# Designing a minibinder for MurNAc alpha-1-phosphate uridylyltransferase

Our target is MurNAc alpha-1-phosphate uridylyltransferase from Rhodobacterales.

Target sequence: MTMPALLFAAGRGTRMAPLTDTQPKSLIEVAGKPLFDHAFDFVAEAACSPIVVNTHHFAEMMHAHLRGRAIRFSDETDYLRETGGGLRHARPLLSDGPIVTMNTDAVWQGPNPVQLLLDHWKPDMQCLLLLIARNNVHGHLGPGDFDCDENGRLRRGKEMIYSGAQIIRADLASEVPDEVFSMNVIWNRLIAENQLHGVTYPGNWCDVGQPESIPIAEAMLNV

Starting binder: VLNPKAQKLLEGIIEFYERYPKLSEEAAAFADLTPEEQEQARAEQRARDGDDDDDRPSPLERLFSMSAEERERHGQEQLDKLLALLRQAQQ

Here is the predicted structure of the unmutated complex.
């Protein structure tokens, strides 16, 4: 099955200032490679198609970086929609069914996170989050986002961090009446219905959310 | 003498050591606020942070849910991880 992917690249990256004063956060390099390309390579290696990228902040630089790639752009230069609104806005460029969504603000050490999601996806699922155990988390302050039971069902909790990678049925975003909303609106509804699933990433993960996170990420990657 | 990768990481460790106690104190002050004052503080924090494509809470907002004991343990765990990475990077 060829699954579409949406890569989130529209954010302003304010916490990465001054690096983001002159470039989008997604083009900041870690280990000699733009954050965007760390995520893109996983999506491409997993044979996701079509690949959609949303843009807002420094959209022209993103277009230039991605020139020649088989990518569709979801234009958000008018205003930011958050992740849920971004999915809803990009939906005409995606299929009707399940899609991968992938943040472009982290680096990974271990197996391909997108392939791991694909291997665990089941047709009766609504949404499958890729989670990071607390001990494997780098560059992230505070508690996790979810607890996961022995059957892979999620509830709000402190133990597991959402990695920024998921498979979600794209039509779930059409059920939200607001144009600007976070993915948490969808996830909280699914939790109430006992329909939010998770799988744990076996490797290490670093949130690249501040300039000092870059050396943390590079040390984690051992490069 | 630290190699360049380890030097950059050390600078981040120093910054963490200086910033984290201030964040923890701010989170403690938040716990003493009325519910109305807490909502105002969350709104002000969101306005300052203004940037997260996934709408994840800021580092400070995440600390609001922790007790003082949890924040102290968390800070030590983060420092221990950073020091382990520093030793790895220097090798």
């Amino acid at each position: 099955m060829t699954m579409p992917a949406l890569l989130f690249a529209a954010g302003r990256g304010t916490r990465m200032a001054p690096l983001t004063d002159t470039q989008p956060k997604s083009l900041i390099e870690v280990a000699g490679k733009p954050l965007f390309d760390h995520a893109f390579d996983f999506v491409a290696e997993a044979a996701c198609s079509p690949i959609v990228v949303n843009t807002h902040h420094f959209a022209e630089m993103m277009h230039a970086h991605l020139r020649g790639r088989a990518i569709r752009f979801s234009d958000e230069t008018d205003y930011l929609r958050e992740t849920g609104g971004g999915l809803r806005h990009a939906r005409p460029l995606l299929s009707d069914g399940p899609i991968v969504t992938m943040n472009t603000d982290a680096v990974w050490q271990g197996p391909n996170p997108v392939q791991l999601l694909l291997d665990h996806w089941k047709p009766d699922m609504q949404c499958l989050l890729l989670l990071i155990a607390r001990n494997n988390v780098h560059g992230h302050l505070g508690p996790g986002d979810f607890d996961c039971d022995e059957n892979g069902r999620l509830r709000r909790g402190k133990e597991m961090i959402y990695s920024g990678a998921q498979i979600i049925r794209a039509d779930l975003a059409s059920e939200v009446p607001d144009e600007v909303f976070s993915m948490n609106v969808i996830w909280n509804r699914l939790i109430a219905e006992n329909q939010l699933h998770g799988v744990t990433y076996p490797g290490n993960w670093c949130d690249v959310g501040q300039p000092e996170s870059i050396p943390i990420a590079e040390a984690m990657l051992n490069v | 003498v630290l190699n360049p990768k380890a030097q950059k990481l050390l600078e981040g460790i120093i910054e963490f050591y200086e910033r984290y106690p201030k964040l923890s104190e701010e989170a403690a002050a938040f716990a003493d606020l009325t519910p109305e004052e807490q909502e105002q503080a969350r709104a002000e924090q969101r306005a300052r942070d203004g940037d997260d494509d996934d709408d994840r809470p800021s580092p400070l907002e995440r600390l609001f849910s922790m007790s003082a004991e949890e924040r102290e343990r968390h800070g030590q765990e983060q420092l221990d991880k950073l020091l382990a990475l520093l030793r790895q990077a220097q090798q």

Every structure and binding outcome here is computed rather than measured.

## 1. G12F and K81F

In the binder, Gly12 on helix 1 grazes target Glu212, while Lys81 on helix 4 hydrogen-bonds to the backbone of target Arg134 and Val137. G12F with K81F on the target: probable severe impairment. Phe12 meets target Pro211, Glu212 and Pro215, and Phe81 meets Ile216. That added greasy contact may not repay the lost hydrogen bonds.

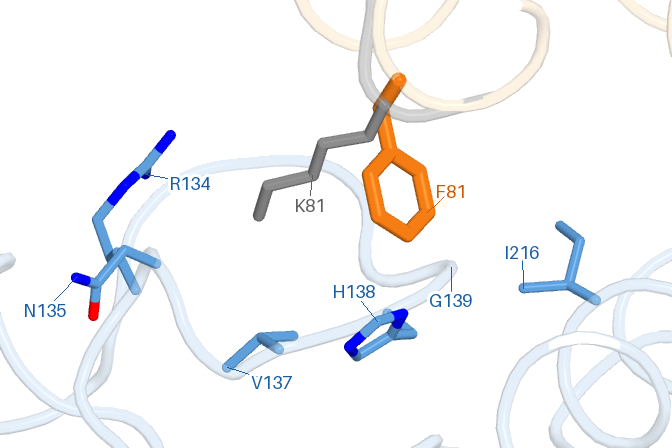
K81F near target Arg134, Val137 and Ile216, with the old side chain gray, the new one orange and the target blue. Dashes in these pictures mark polar contacts in a single prediction; a bond that most other predictions lack is treated as absent in the text.

## 2. P59F and Q88Y

Binder Pro59, on helix 3, rests against target Arg15 and Leu141; binder Gln88 hydrogen-bonds to target Ala219's backbone. Relative to the current lead, these edits greatly weaken the predicted association. No reliable bound arrangement emerges, so contacts cannot tell us why.

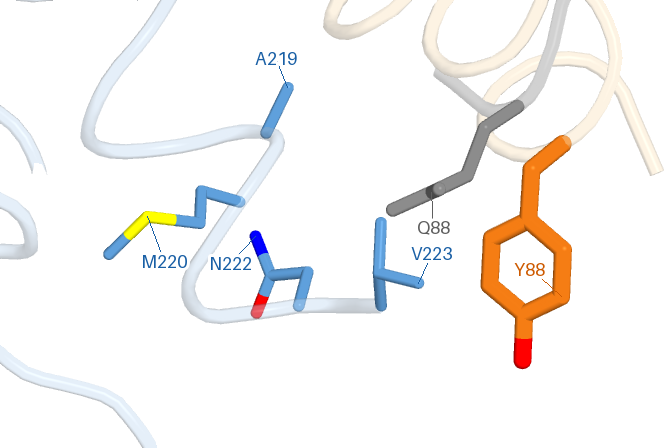
Q88Y near target Ala219 and Met220.

## 3. K8R and Q45E

Binder Lys8 leans on target Pro215, while Gln45, on helix 2, has no lasting partner. The way I see it, this pair is a predicted gain for binding. Arg8 forms a salt bridge with target Glu218, and binder Asp49 and Asp52 pair with target Arg15. Glu45 stays unengaged. Better charge pairing plausibly helps, and we carry both edits forward.

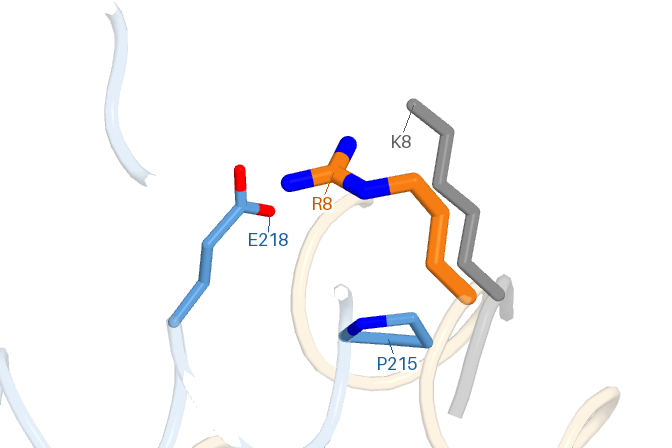
K8R with target Pro215 and Glu218.

## 4. L9F, D55S and L85F

Binder Leu9 touches target Ile216, and binder Leu85 touches target His138. In the binder's loop, Asp55 hydrogen-bonds to target Thr83 and, through its backbone, Asn184. Introduced together, these edits are a large predicted setback. Ser55 loses the Thr83 bond, and both phenylalanines reach target Ala219. Lost bonding or crowding could be responsible.

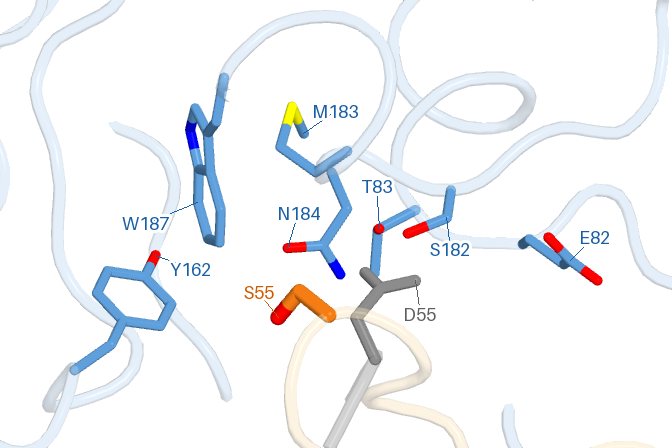
D55S near target Thr83, Asn184 and Trp187.

## 5. D55E, L63Q and Q78S

Besides Asp55, with its bond to target Thr83, we edit binder Leu63 and Gln78, which skim the target's His140–Gly142 stretch. This trio on the target: probable impairment. Glu55 bonds to target Asn103 instead, while the other replacements remain marginal. Perhaps the longer acid fits less well.

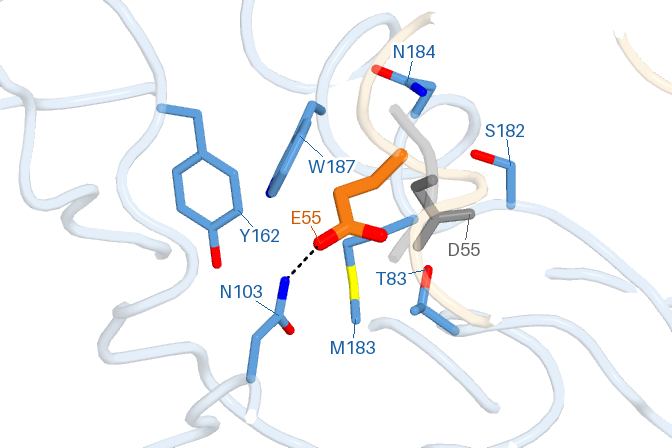
D55E near target Thr83, Asn103 and Tyr162.

## 6. R56K and M66F

Binder Arg56, in the same loop as Asp55, pairs with target Asp207, lies against Trp205 and bonds to Tyr162's backbone. Binder Met66 covers target Gly142 and Pro143. Relative to the current lead, this variant weakens the modelled association. Phe66 keeps those partners. Lys56 pairs with target Asp105 and Asp207 but loses Trp205 and Tyr162, suggesting that arginine's flat head offers more than charge.

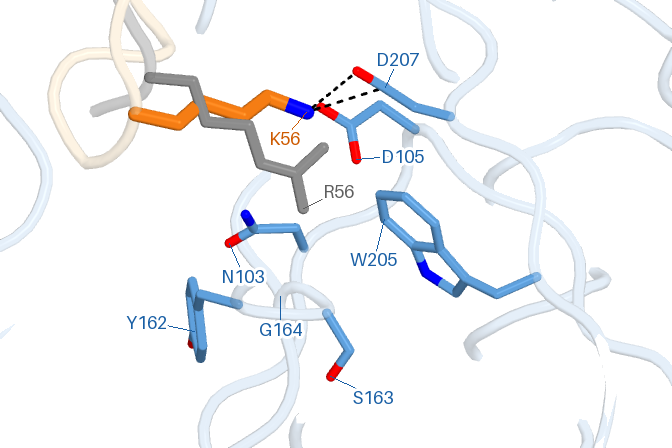
R56K near target Asp105, Trp205 and Asp207.

## 7. G50A and D53G

Binder Gly50 has no regular partner; loop residue Asp53 sits against target Ala10 and Gly11. To my eye, these edits are a predicted non-event, so the lead stays. Ala50 adds no contact, and Gly53 only brushes the target. The Asp53 side chain seems dispensable.

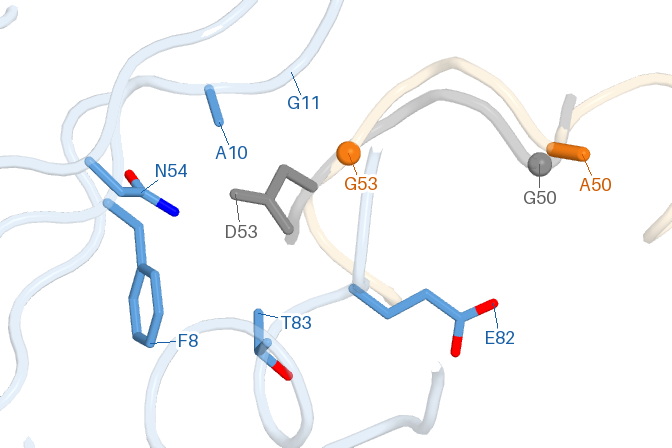
D53G and G50A near target Ala10, Gly11 and Thr83.

## 8. D53E and K81L

We return to binder Asp53, beside target Ala10 and Gly11, and binder Lys81, bonded to the target backbone. Introduced into this binder, the pair is an expected setback. Glu53 gains hydrogen bonds but approaches target Glu76, another negative charge. Leu81 cannot make lysine's bonds. Either cost could explain the result.

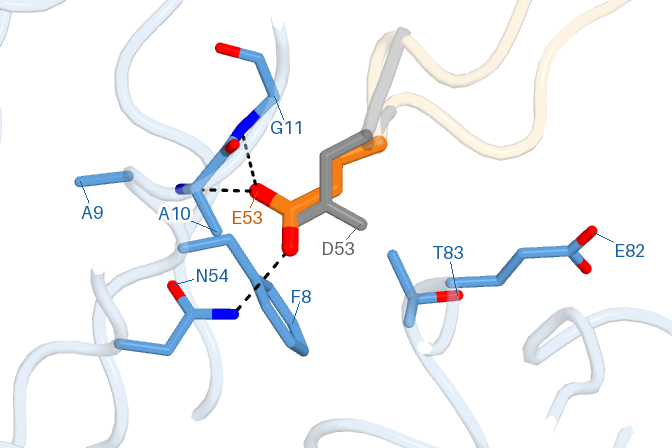
D53E near target Ala10, Gly11 and Asn54.

## 9. D55N and L85I

Binder Asp55 bonds to target Thr83 despite the nearby acid Glu82, and binder Leu85 contacts target His138. These edits on the target: probable impairment. Asn55 keeps that bond and adds one to target Asn103, so its contacts don't explain the drop. Ile85 hardly reaches target His138, so looser packing may contribute.

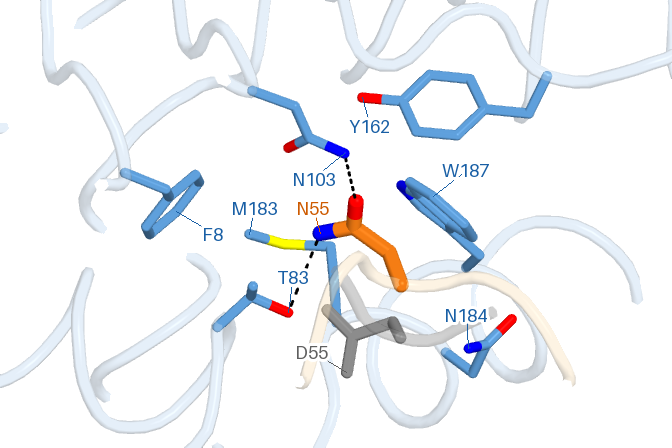
D55N near target Thr83, Asn103 and Trp187.

## 10. R56V and R62V

Binder Arg56 engages target Trp205 and Asp207. On helix 3, binder Arg62 bonds to target His140 and Pro143 and pairs with Asp145. Relative to the current lead, the valines sharply weaken the predicted association. Val56 makes only glancing contact, and Val62 merely rests on target Gly142 and Pro143. Short, uncharged side chains apparently cannot replace those polar links.

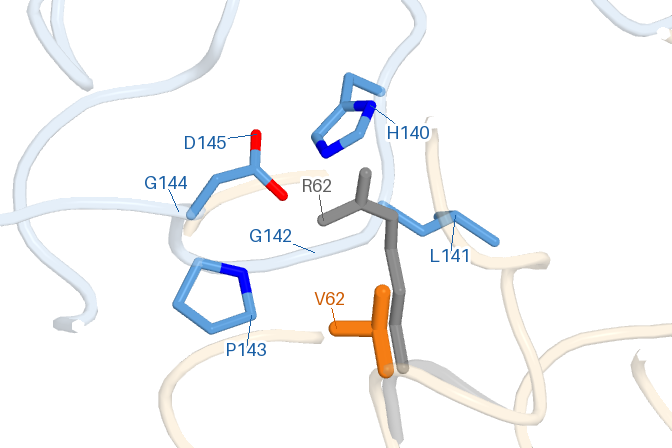
R62V near target His140, Pro143 and Asp145.

## 11. D55K and K81D

Now we reverse the charges of binder Asp55, by target Thr83, and binder Lys81, by target Arg134. As I see it, this is a heavy predicted loss. The binder finds no dependable placement. Chemically, aspartate cannot donate lysine's bonds to backbone carbonyls, but that explanation remains a guess.

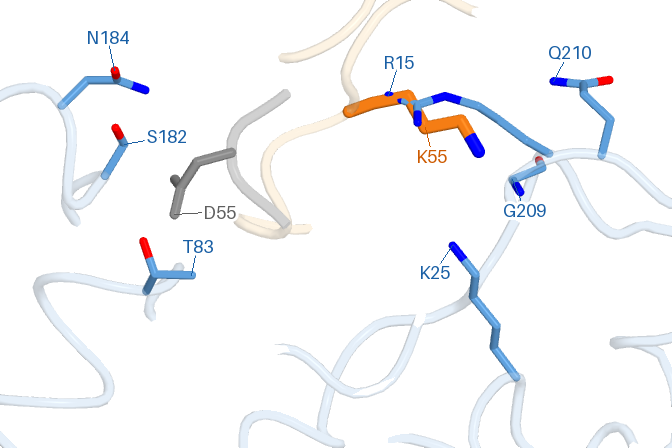
D55K laid onto the earlier design's pose, near target Arg15, Thr83 and Asn184.

## 12. D55Y and K81Y

The same binder residues, bonded to target Thr83 and the Arg134 and Val137 backbone, become tyrosines. Introduced here, they are a major predicted setback. Tyr55 touches target Thr83 without bonding, and Tyr81 bonds to target His138 instead. The rings probably disrupt the original polar fit.

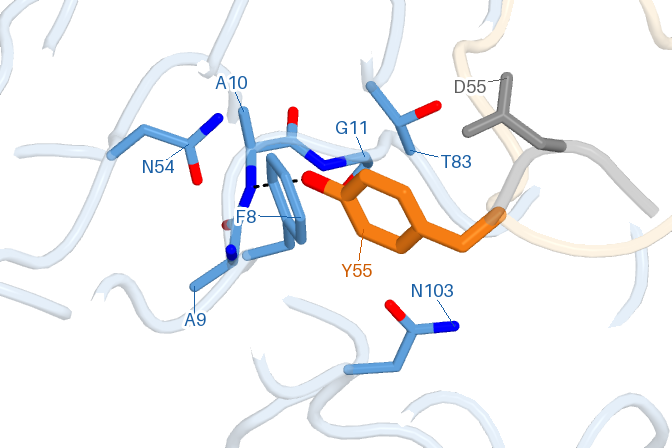
D55Y near target Thr83 and Asn103.

## 13. L9V and D53Q

Binder Leu9 meets target Ile216, and binder Asp53 meets target Ala10 and Gly11. This pair on the target: probable wash, and neither edit is kept. Val9 scarcely reaches the target, and Gln53 shifts to target Glu82. Both positions seem to have some latitude.

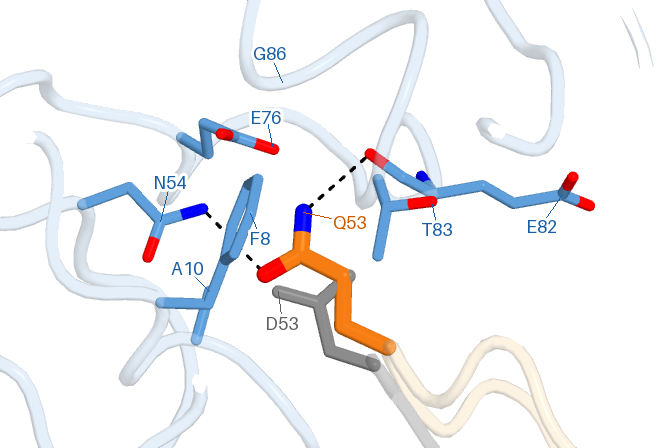
D53Q near target Ala10 and Glu82.

## 14. E11A, G12A and D53N

Binder Glu11 has no steady partner, Gly12 skims target Glu212, and Asp53 adjoins target Ala10 and Gly11. Relative to the current lead, these edits strengthen the predicted association. Ala11 stays unengaged, Ala12 nestles against target Ile216, and Asn53 hydrogen-bonds to target Asp105. Alanine also favors helices, so several effects may combine. All three edits go forward.

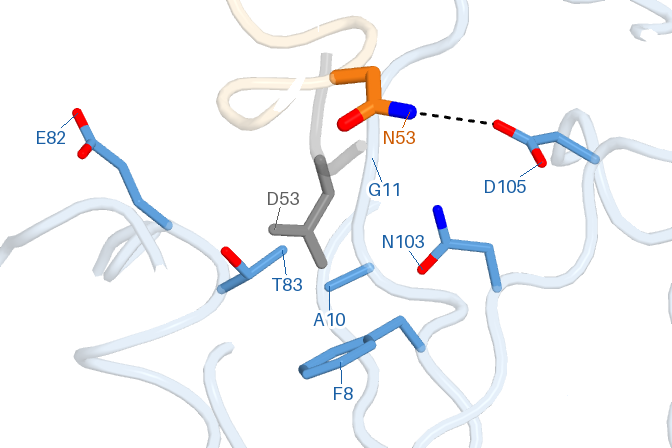
D53N near target Ala10 and Asp105.

## 15. S58Y, R62Y and M66L

Binder Ser58 grazes target Arg15, binder Arg62 bonds to target His140, and binder Met66 covers target Gly142 and Pro143. My reading is a large predicted loss for binding. Tyr62 takes over Gly142 and Pro143 but loses the His140 bond, while Tyr58 and Leu66 hold no partner. The grip on this target loop likely suffers.

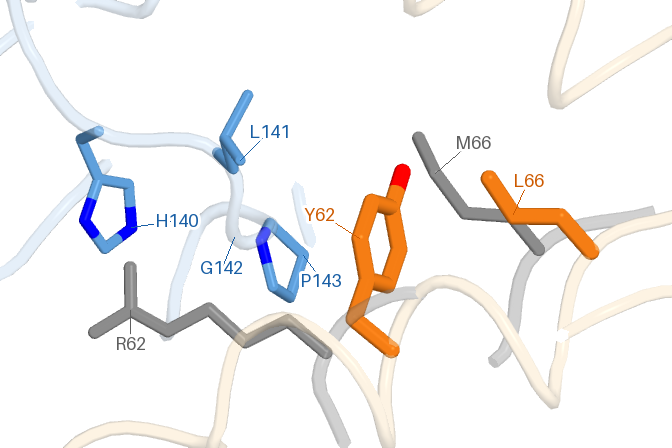
R62Y and M66L near target His140, Gly142 and Pro143.

## 16. N53L and S58E

Binder Asn53 bonds to target Asp105, and binder Ser58 lightly touches target Arg15. Introduced together, these edits are predicted to be neutral, leaving the lead unchanged. Leu53 settles against target Gly11, Leu80 and Glu82, while Glu58 forms no salt bridge. Packing may offset the lost bond.

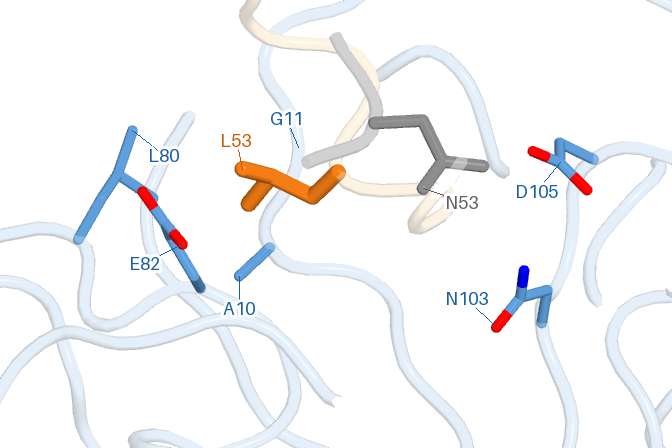
N53L near target Gly11, Leu80 and Asp105.

## 17. Y17F and P21M

Neither Tyr17 nor Pro21, on binder helix 1, has a lasting target contact. This pair on the target: probable improvement, and we keep both. The replacements don't engage the target either, although binder Phe16 now reaches target Gly139. The effect is presumably indirect; removing a proline might steady the helix.

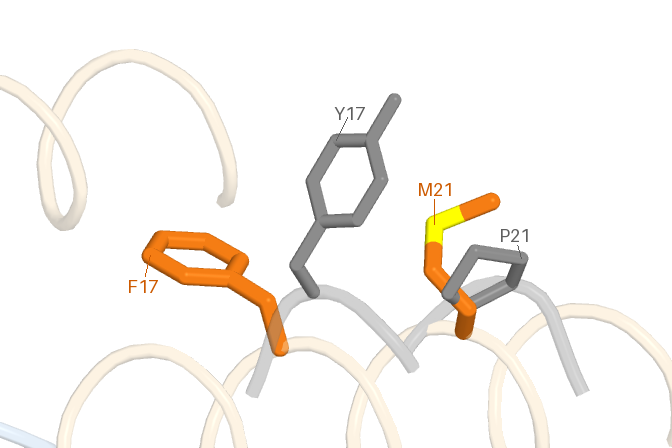
Y17F and P21M, with no target residue close enough to draw.

## What this target wants

The best design carries K8R, E11A, G12A, Y17F, P21M, Q45E and D53N, and its predicted binding is far better than the start's.

Final binder: VLNPKAQRLLAAIIEFFERYMKLSEEAAAFADLTPEEQEQARAEERARDGDDNDDRPSPLERLFSMSAEERERHGQEQLDKLLALLRQAQQ

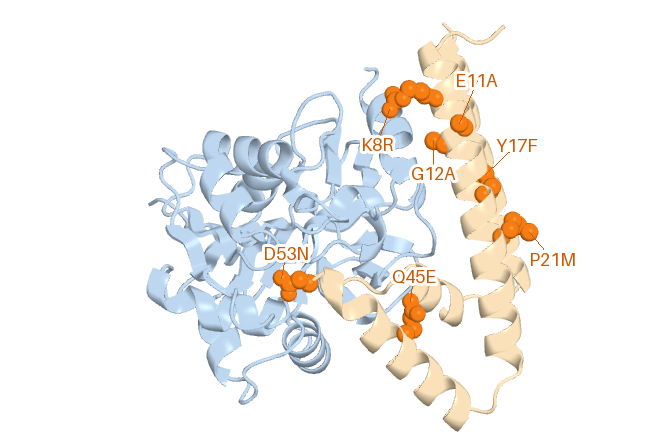
The whole final complex, with the target pale blue, the binder pale orange and side chains that differ from the start as orange spheres.

Because edits always come in groups, single-position lessons are inferences. The predictions favor keeping the binder's polar anchors: Asp55 at target Thr83, Arg56 by target Trp205 and its neighboring aspartates, Arg62 at the target's His140–Asp145 loop, and Lys81 at the backbone of target Arg134 and Val137. Every variant replacing one of these fares worse, even with conservative substitutions.

Around them, the predictions favor complementary charges, with binder Arg8 facing target Glu218 and binder Asp49 and Asp52 facing target Arg15. They favor modest hydrophobic side chains at binder positions 9, 12 and 85, along the target helix bearing Pro215, Ile216 and Ala219, and retaining binder Phe16 and Pro59 against target Leu141. Binder position 53 is forgiving, though glutamate is suspect, and helix positions away from the target deserve attention. What the predictions discourage is shortening the arginines, reversing the anchors' charges or crowding the interface with new aromatic rings.